# Changing a nanobody against a Deinococcus MarR regulator

The starting design is a nanobody (VHH) that lies across a largely helical surface of its target, a DNA-binding MarR family transcriptional regulator from Deinococcus.

Target: MSFPEAAPLPAATDLHAQPLRFLTAYWGVWQGLSGRANDRLGAHGLDLRSFIALSYVQGQPTSPGELARVLDVPKYEVTRILDRLTALGAITRDSDPANARSRRLDVTPSGRALWHAAVQTVTAVVGPALATLGPRVDPLTADLEHLAALTEDTP

Starting nanobody: QVQLQESGGGLVQAGGSLRLSCAASGNLFFVIYMGWYRQAPGKEREFVASITLSGFARYADSVKGRFTISRDNAKNTVYLQMNSLKPEDTAVYYCAVRQVPPFSPSGRLTYWGQGTQVTVSS

Backbone model:
Amino acid sequence: MSFPEAAPLPAATDLHAQPLRFLTAYWGVWQGLSGRANDRLGAHGLDLRSFIALSYVQGQPTSPGELARVLDVPKYEVTRILDRLTALGAITRDSDPANARSRRLDVTPSGRALWHAAVQTVTAVVGPALATLGPRVDPLTADLEHLAALTEDTP
Amino acid sequence: QVQLQESGGGLVQAGGSLRLSCAASGNLFFVIYMGWYRQAPGKEREFVASITLSGFARYADSVKGRFTISRDNAKNTVYLQMNSLKPEDTAVYYCAVRQVPPFSPSGRLTYWGQGTQVTVSS
């Protein structure tokens, strides 16, 4: 641990000091786990974005605009994702008869089964990594939850 | 989608207490915290309290020491114990669930309950 070892300039010249060290580790974990999850979801005909889309459309309809924001993609890519989920038999798409400006997205029984299988796949990616931390998993998770909550309520 | 059912509102005299409940159901994937907001007539909706899955609670300054948020993870339910109520606590109280999907801050969603009226008379 060499964080406090002398910088002739402000902390910005010490690339191993907090908080940049934390951000680097955080990005690394996210990139590693999400990449492996995305690859393994291919066995279901899914990728990470289509899995998350399926998670969001279960139950109540979700607008294409909300999906574009959730998935961080243009609206034309949302259409491609929904077409893929439809082709897998996971969702149906109809106009909302109660509101002509809304689209209705319903998850089918096979879509719910697909979603459950995908969750098991993602868990199988994440679980072994967490196991290496043993009893440190729960307090680490709680600390990350605390940080996430604090950063959302900025005045 | 997430569905929220609030209960426990009503009319109470100043100095009294109420306990609000909010049961969450549906897709609880990506939930980071649940909480309570309130809205008085003609005013903007304001934060009251929130609690993470691990139990980290936050409060608005105006309610600290009087209100306590808690949760029952097995029931996906949060509670707001409101003590020493004042007329200025009169508002519609809304349960909220915050989802944080992994790709973008603009993708974060808040789901709201329909609200429960709390009226504090002097």
């Amino acid at each position: 641990m060499s964080f406090p070892e002398a910088a002739p300039l402000p902390a910005a010249t010490d690339l191993h000091a907090q908080p940049l060290r934390f951000l680097t580790a955080y990005w690394g974990v996210w990139q590693g786990l999400s990449g492996r999850a995305n690859d393994r979801l291919g066995a279901h005909g899914l990728d990470l974005r289509s899995f998350i889309a399926l998670s969001y459309v279960q139950g109540q309809p979700t607008s294409p605009g909300e999906l574009a924001r959730v998935l961080d993609v243009p609206k034309y890519e949302v259409t491609r994702i929904l077409d893929r989920l439809t082709a897998l038999g996971a969702i149906t798409r109809d106009s909302d008869p109660a509101n002509a400006r809304s689209r209705r997205l319903d998850v089918t029984p096979s879509g719910r089964a697909l979603w459950h299988a995908a969750v098991q796949t993602v868990t199988a990616v994440v679980g072994p990594a967490l196991a290496t931390l043993g009893p440190r998993v729960d307090p680490l998770t709680a600390d990350l939850e605390h940080l996430a909550a604090l950063t959302e309520d900025t005045p | 989608q997430v569905q929220l059912q609030e209960s426990g509102g009503g009319l109470v005299q100043a100095g009294g207490s109420l306990r609000l409940s909010c049961a969450a159901s549906g897709n609880l994937f990506f939930v980071i915290y649940m909480g309570w907001y309130r809205q008085a007539p003609g005013k903007e909706r304001e934060f009251v309290a929130s609690i993470t899955l691990s139990g980290f609670a936050r409060y608005a300054d105006s309610v600290k020491g009087r209100f306590t948020i808690s949760r029952d993870n097995a029931k996906n339910t949060v509670y707001l114990q409101m003590n020493s109520l004042k007329p200025e606590d009169t508002a519609v109280y809304y349960c909220a669930v915050r989802q944080v999907p992994p790709f973008s801050p603009s993708g974060r969603l808040t789901y709201w309950g329909q609200g429960t009226q709390v009226t504090v008379s002097s």

Numbering is sequential along each chain, not by an antibody scheme. All structures and effects on binding are computed rather than measured.

The nanobody's F30, P102 and F103 cover a hydrophobic target patch around I52. Its S54 hydrogen-bonds to target E145, while Y33, R98 and R108 gather around target E152. Each design alters the baseline, the best design so far, which is initially this one.

## T52V

Q: T52 in CDR2 packs against target E145. Is T52V predicted to bind less well than the baseline?

A: Yes, far less well, so the baseline stays. No reliable pose emerges. Valine is similar in size but lacks the hydroxyl, which may matter here, though the contacts do not show why.

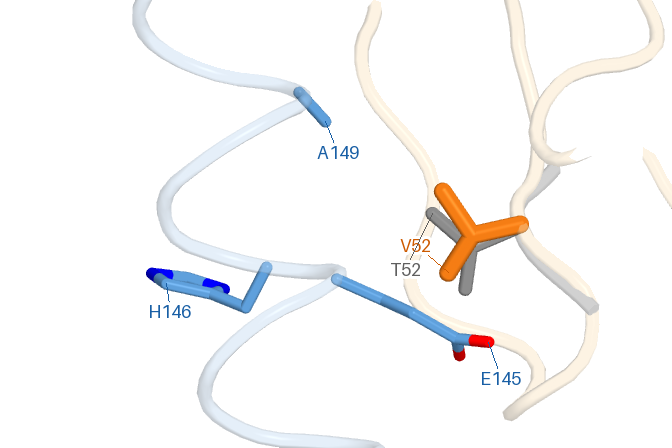
T52V near target E145, H146 and A149, with the old side chain gray, the new one orange and target residues blue. The close-ups each come from a single predicted structure, whose polar contacts are dashed; some don't hold up in repeat predictions, and the text doesn't count them.

## Y33W + S106Q + G107P + L109D

Q: Y33 hydrogen-bonds to target E152, L109 packs on target Y56 and V70, and S106 and G107 graze target R69. What does changing all four do to the modelled complex's strength?

A: It weakens it greatly, and the changes are dropped. The placement becomes uncertain. Aspartate may suit leucine's hydrophobic site poorly, but no change is isolated.

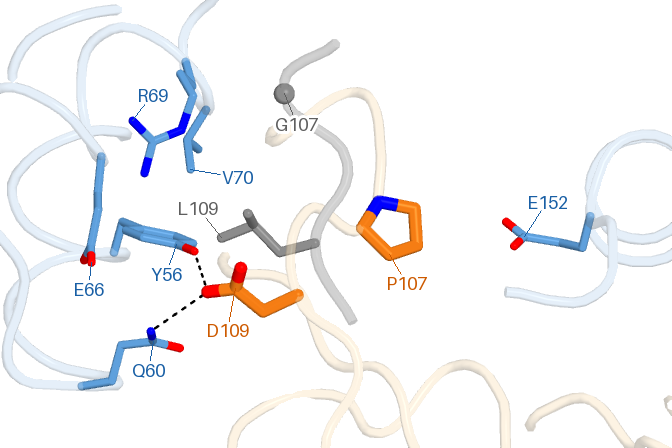
L109D and G107P near target Y56, R69 and V70.

## L53R

Q: L53 in CDR2 only brushes target E145. Is L53R expected to increase affinity?

A: No, it is expected to stay about the same, as does the baseline. Despite its complementary charge, arginine also just brushes E145. Elsewhere, V2 gains a backbone hydrogen bond with target G59, and R58 loses its salt bridge to target D153.

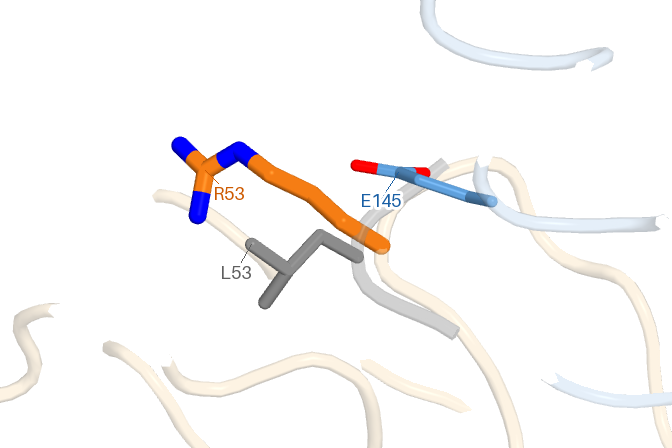
L53R beside target E145.

## N27R + V100Y + P101W + G107E

Q: N27 hydrogen-bonds to the backbone of target S55, P101 packs on target Y56 and V70, and V100 and G107 make only glancing contact. Is this variant predicted to bind less well?

A: Yes, by a wide margin, and it is set aside. It has no dependable pose. Every replacement is larger, so crowding is plausible.

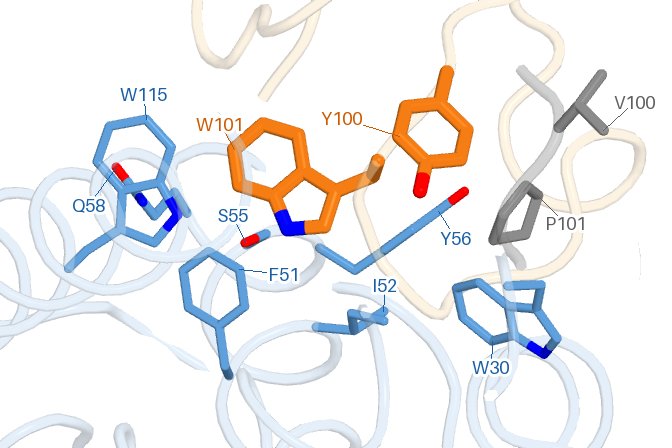
P101W and V100Y laid onto the earlier pose, near target W30, I52 and Y56.

## R98G

Q: R98 in CDR3 forms a salt bridge with target E152. What does R98G do to the predicted strength of the complex?

A: It weakens it sharply, so arginine stays. No clear binding position is found. Glycine removes the charge pairing and probably loosens the loop.

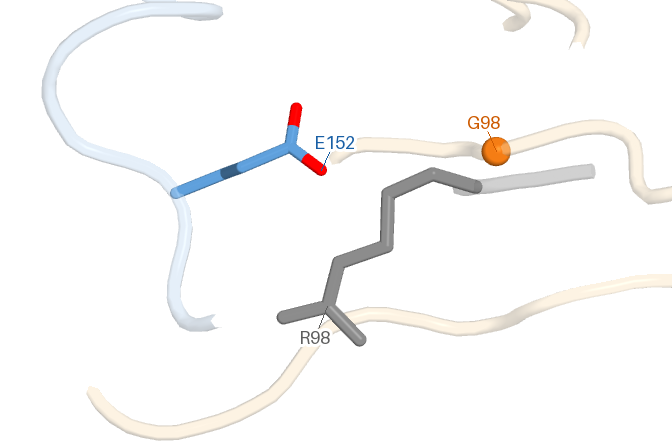
R98G beside target E152.

## Y33W

Q: Y33 in CDR1 packs on target E152 and hydrogen-bonds to it. Is Y33W alone expected to increase affinity?

A: No, a large decrease is expected, and the baseline holds. The pose is unresolved. Tryptophan is bulkier and lacks the hydroxyl that probably serves E152. This change could by itself explain the earlier combination containing it.

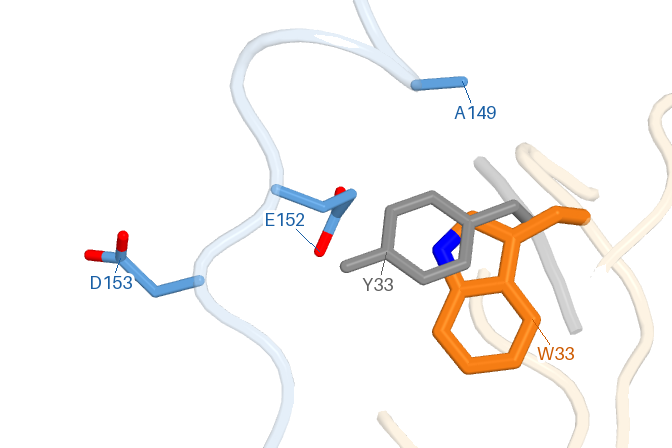
Y33W near target A149, E152 and D153.

## S54L

Q: S54 in CDR2 packs on target A142 and hydrogen-bonds to target E145 through both backbone and side chain. Is S54L predicted to bind less well?

A: Yes, much less well, so serine remains. The nanobody cannot be placed reliably. Leucine offers no side-chain hydrogen bond and may be too large this close to the helix.

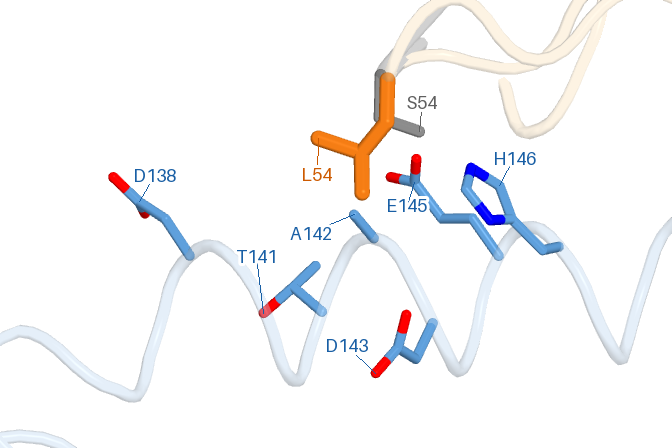
S54L laid onto the earlier pose, near target A142, E145 and H146.

## R58P

Q: R58 in CDR2 hydrogen-bonds to the backbone of target A149, packs on target L150 and pairs with target D153. What does R58P do to the modelled complex?

A: It weakens it severely and is discarded. No convincing pose remains. Proline lacks arginine's reach and charge, and may distort the strand.

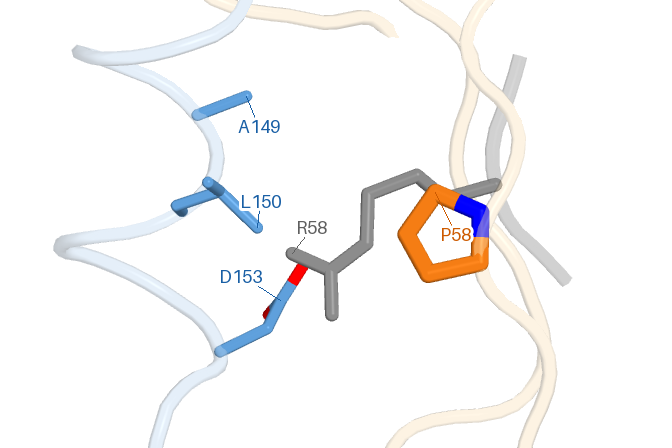
R58P near target A149, L150 and D153.

## P101R

Q: P101 in CDR3 rests against target Y56 and V70. Is P101R expected to increase affinity?

A: Yes, an increase is expected, and this becomes the baseline. R101 still packs on target V70, hydrogen-bonds to the backbone of R69 and forms a salt bridge with D72. Its long side chain probably helps by reaching polar partners that proline cannot. S104 also gains a hydrogen bond to target D72, while F103 loses its packing on target L71.

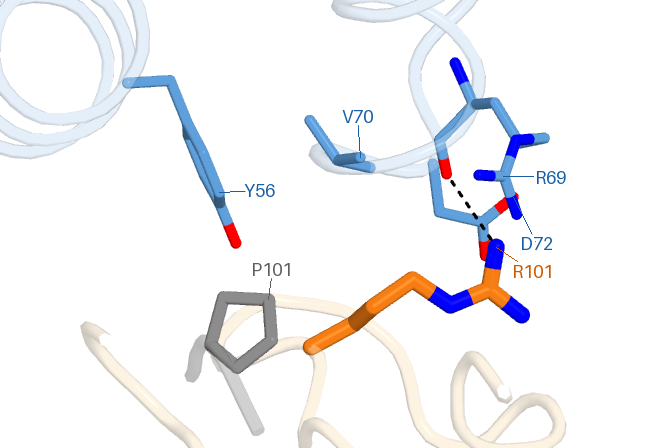
P101R near target Y56, R69, V70 and D72.

## N27E

Q: N27 in CDR1 now packs on target Y56. Is N27E predicted to bind less well than the new baseline?

A: Yes, less well, so asparagine stays. E27 hydrogen-bonds to target Q58 and packs on target W115, while R101 loses its packing on target D72. The new contacts apparently do not repay the rearrangement.

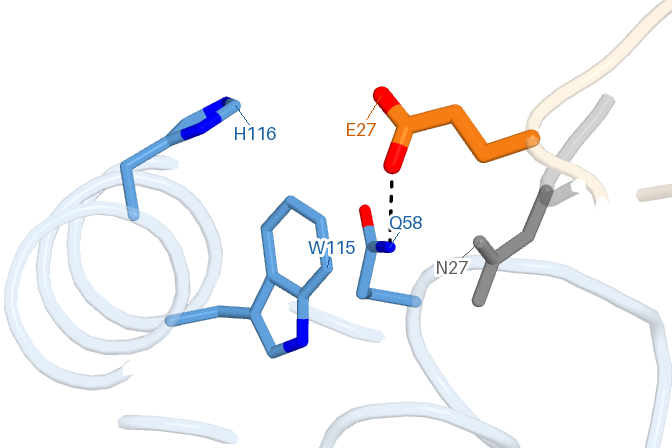
N27E near target Q58, W115 and H116, with the old binder laid onto the new pose.

## Y111F

Q: Y111 in CDR3 hydrogen-bonds to target E66. What does Y111F do to the predicted strength of the complex?

A: Nothing notable, and tyrosine is kept. F111 merely grazes target R69, and the nanobody's Q3 gains a hydrogen bond to target Q60. The bond to E66 seems dispensable or is offset.

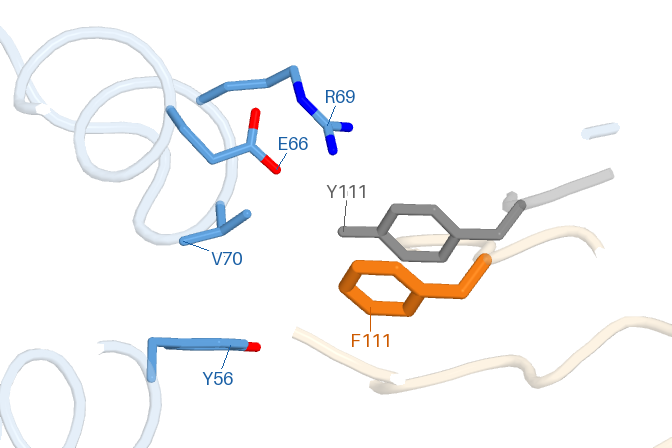
Y111F near target Y56, E66, R69 and V70.

## F29P

Q: F29 in CDR1 packs on target S55. Is F29P expected to increase affinity?

A: Yes, a gain is expected, and F29P joins the baseline. P29 packs on target S55 and Y56. Nearby, N27 trades target Y56 for a backbone hydrogen bond to Q58, L28 meets target Q60, and F30 adds target S55. Proline may hold CDR1 in a better-fitting shape, although R101 loses its packing on target D72.

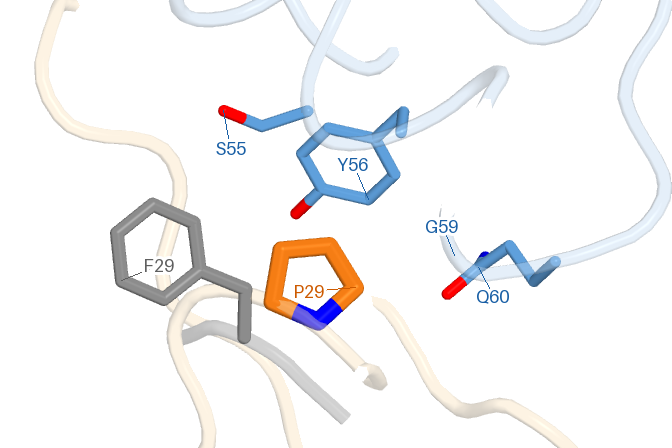
F29P near target S55, Y56, G59 and Q60.

## P29L + F30G + L53R + Q99K

Q: P29 and F30 cover target S55 and Y56, with F30 also on I52. L53 skims target E145, and Q99 packs on target Y56 and hydrogen-bonds to Q60. Is this variant predicted to bind less well?

A: Yes, far less well, and the baseline stands. The pose shifts: L29 keeps only target Y56, G30 has no lasting contact, K99 hardly reaches Y56, and R53 still skims E145. Losing the F30 ring is a plausible cause, but it is not tested alone.

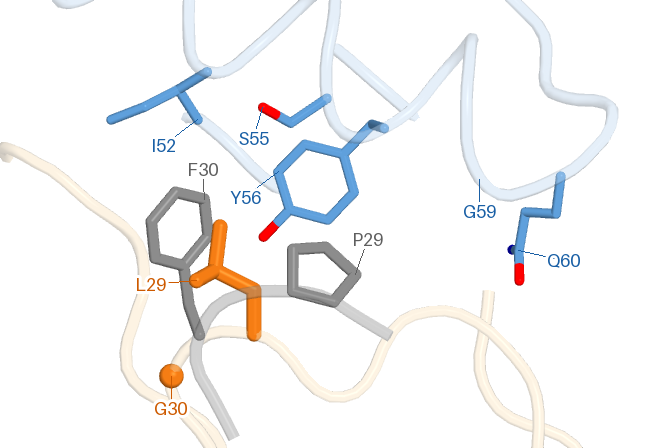
P29L and F30G near target I52, S55 and Y56.

## Y33S + T52V + L53R + P105F

Q: Y33 packs on and hydrogen-bonds to target E152, T52 packs on target E145, L53 brushes it, and P105 has no stable contact. What do these changes do to the modelled complex?

A: They strengthen it, and all are carried forward. S33 retains the hydrogen bond, V52 packs on E145, R53 brushes it, and F105 grazes target D72. R58 gains a salt bridge to target E152, while R98 adds packing there and a hydrogen bond to the backbone of target D153.

The smaller serine may give these arginines room, though no single change can be credited. T52V alone was strongly unfavorable in the starting design, so its effect seems to depend on context.

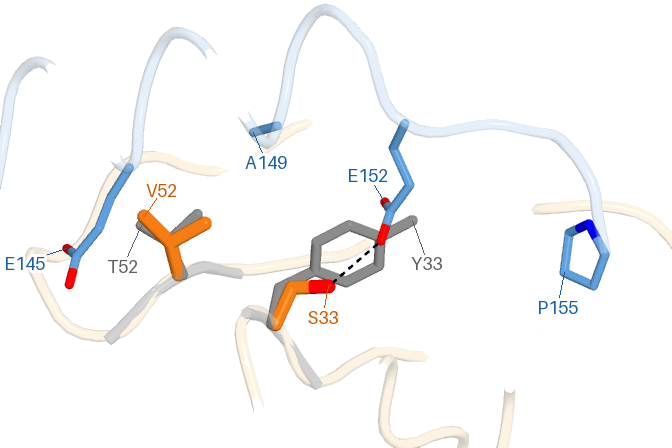
Y33S and T52V near target E145, A149 and E152.

## S54I + R98L + F103I + F105W

Q: S54 hydrogen-bonds to target E145, R98 pairs with target E152 and D153, F103 packs on target W30, L48, R49 and I52, and F105 grazes target D72. Is changing them expected to increase affinity?

A: No, a steep decrease is expected, and the baseline is retained. No trustworthy pose is found. Losing the hydroxyl at 54 and the charge at 98 echoes S54L and R98G, but the individual effects cannot be separated.

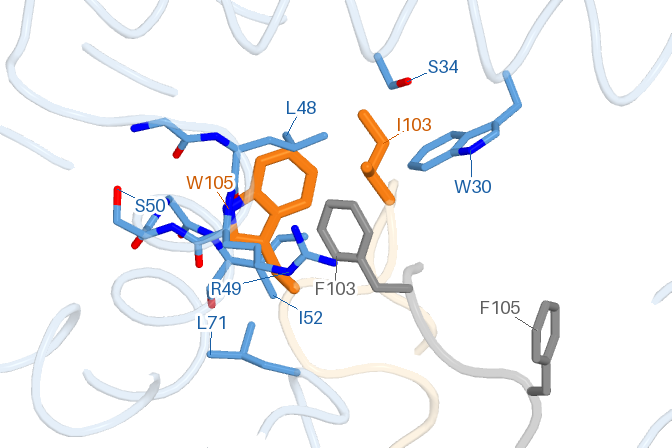
F103I and F105W laid onto the earlier pose, near target W30, L48, R49 and I52.

## The final design

The best design carries F29P + Y33S + T52V + L53R + P101R + P105F. It is predicted to bind far better than the start, with a confidently modelled interface.

Final nanobody: QVQLQESGGGLVQAGGSLRLSCAASGNLPFVISMGWYRQAPGKEREFVASIVRSGFARYADSVKGRFTISRDNAKNTVYLQMNSLKPEDTAVYYCAVRQVRPFSFSGRLTYWGQGTQVTVSS

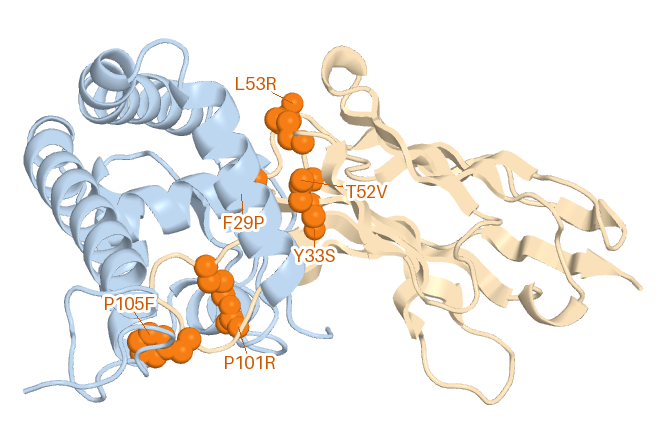
The final complex, with the target pale blue, the binder pale orange and side chains that differ from the start as orange spheres.

## What this target wants

At the target's acidic stretch, the predictions favor a small hydrogen-bonding serine at binder position 54 for E145, and arginines at 58 and 98 around E152 and D153. Position 33 accommodates tyrosine or serine, both bearing a hydroxyl.

On the hydrophobic side, the favored designs keep F30, P102 and F103 over the patch formed by target W30, L48, I52 and Y56, though none is tested alone. Proline at binder position 29 suits target S55 and Y56, and arginine at 101 suits target R69 and V70.

The predictions argue against tryptophan at 33, larger hydrophobic residues at 54, glutamate at 27, proline at 58 and removing the charge at 98. Valine at 52 is favored only alongside other changes, while L53R and Y111F make little difference alone.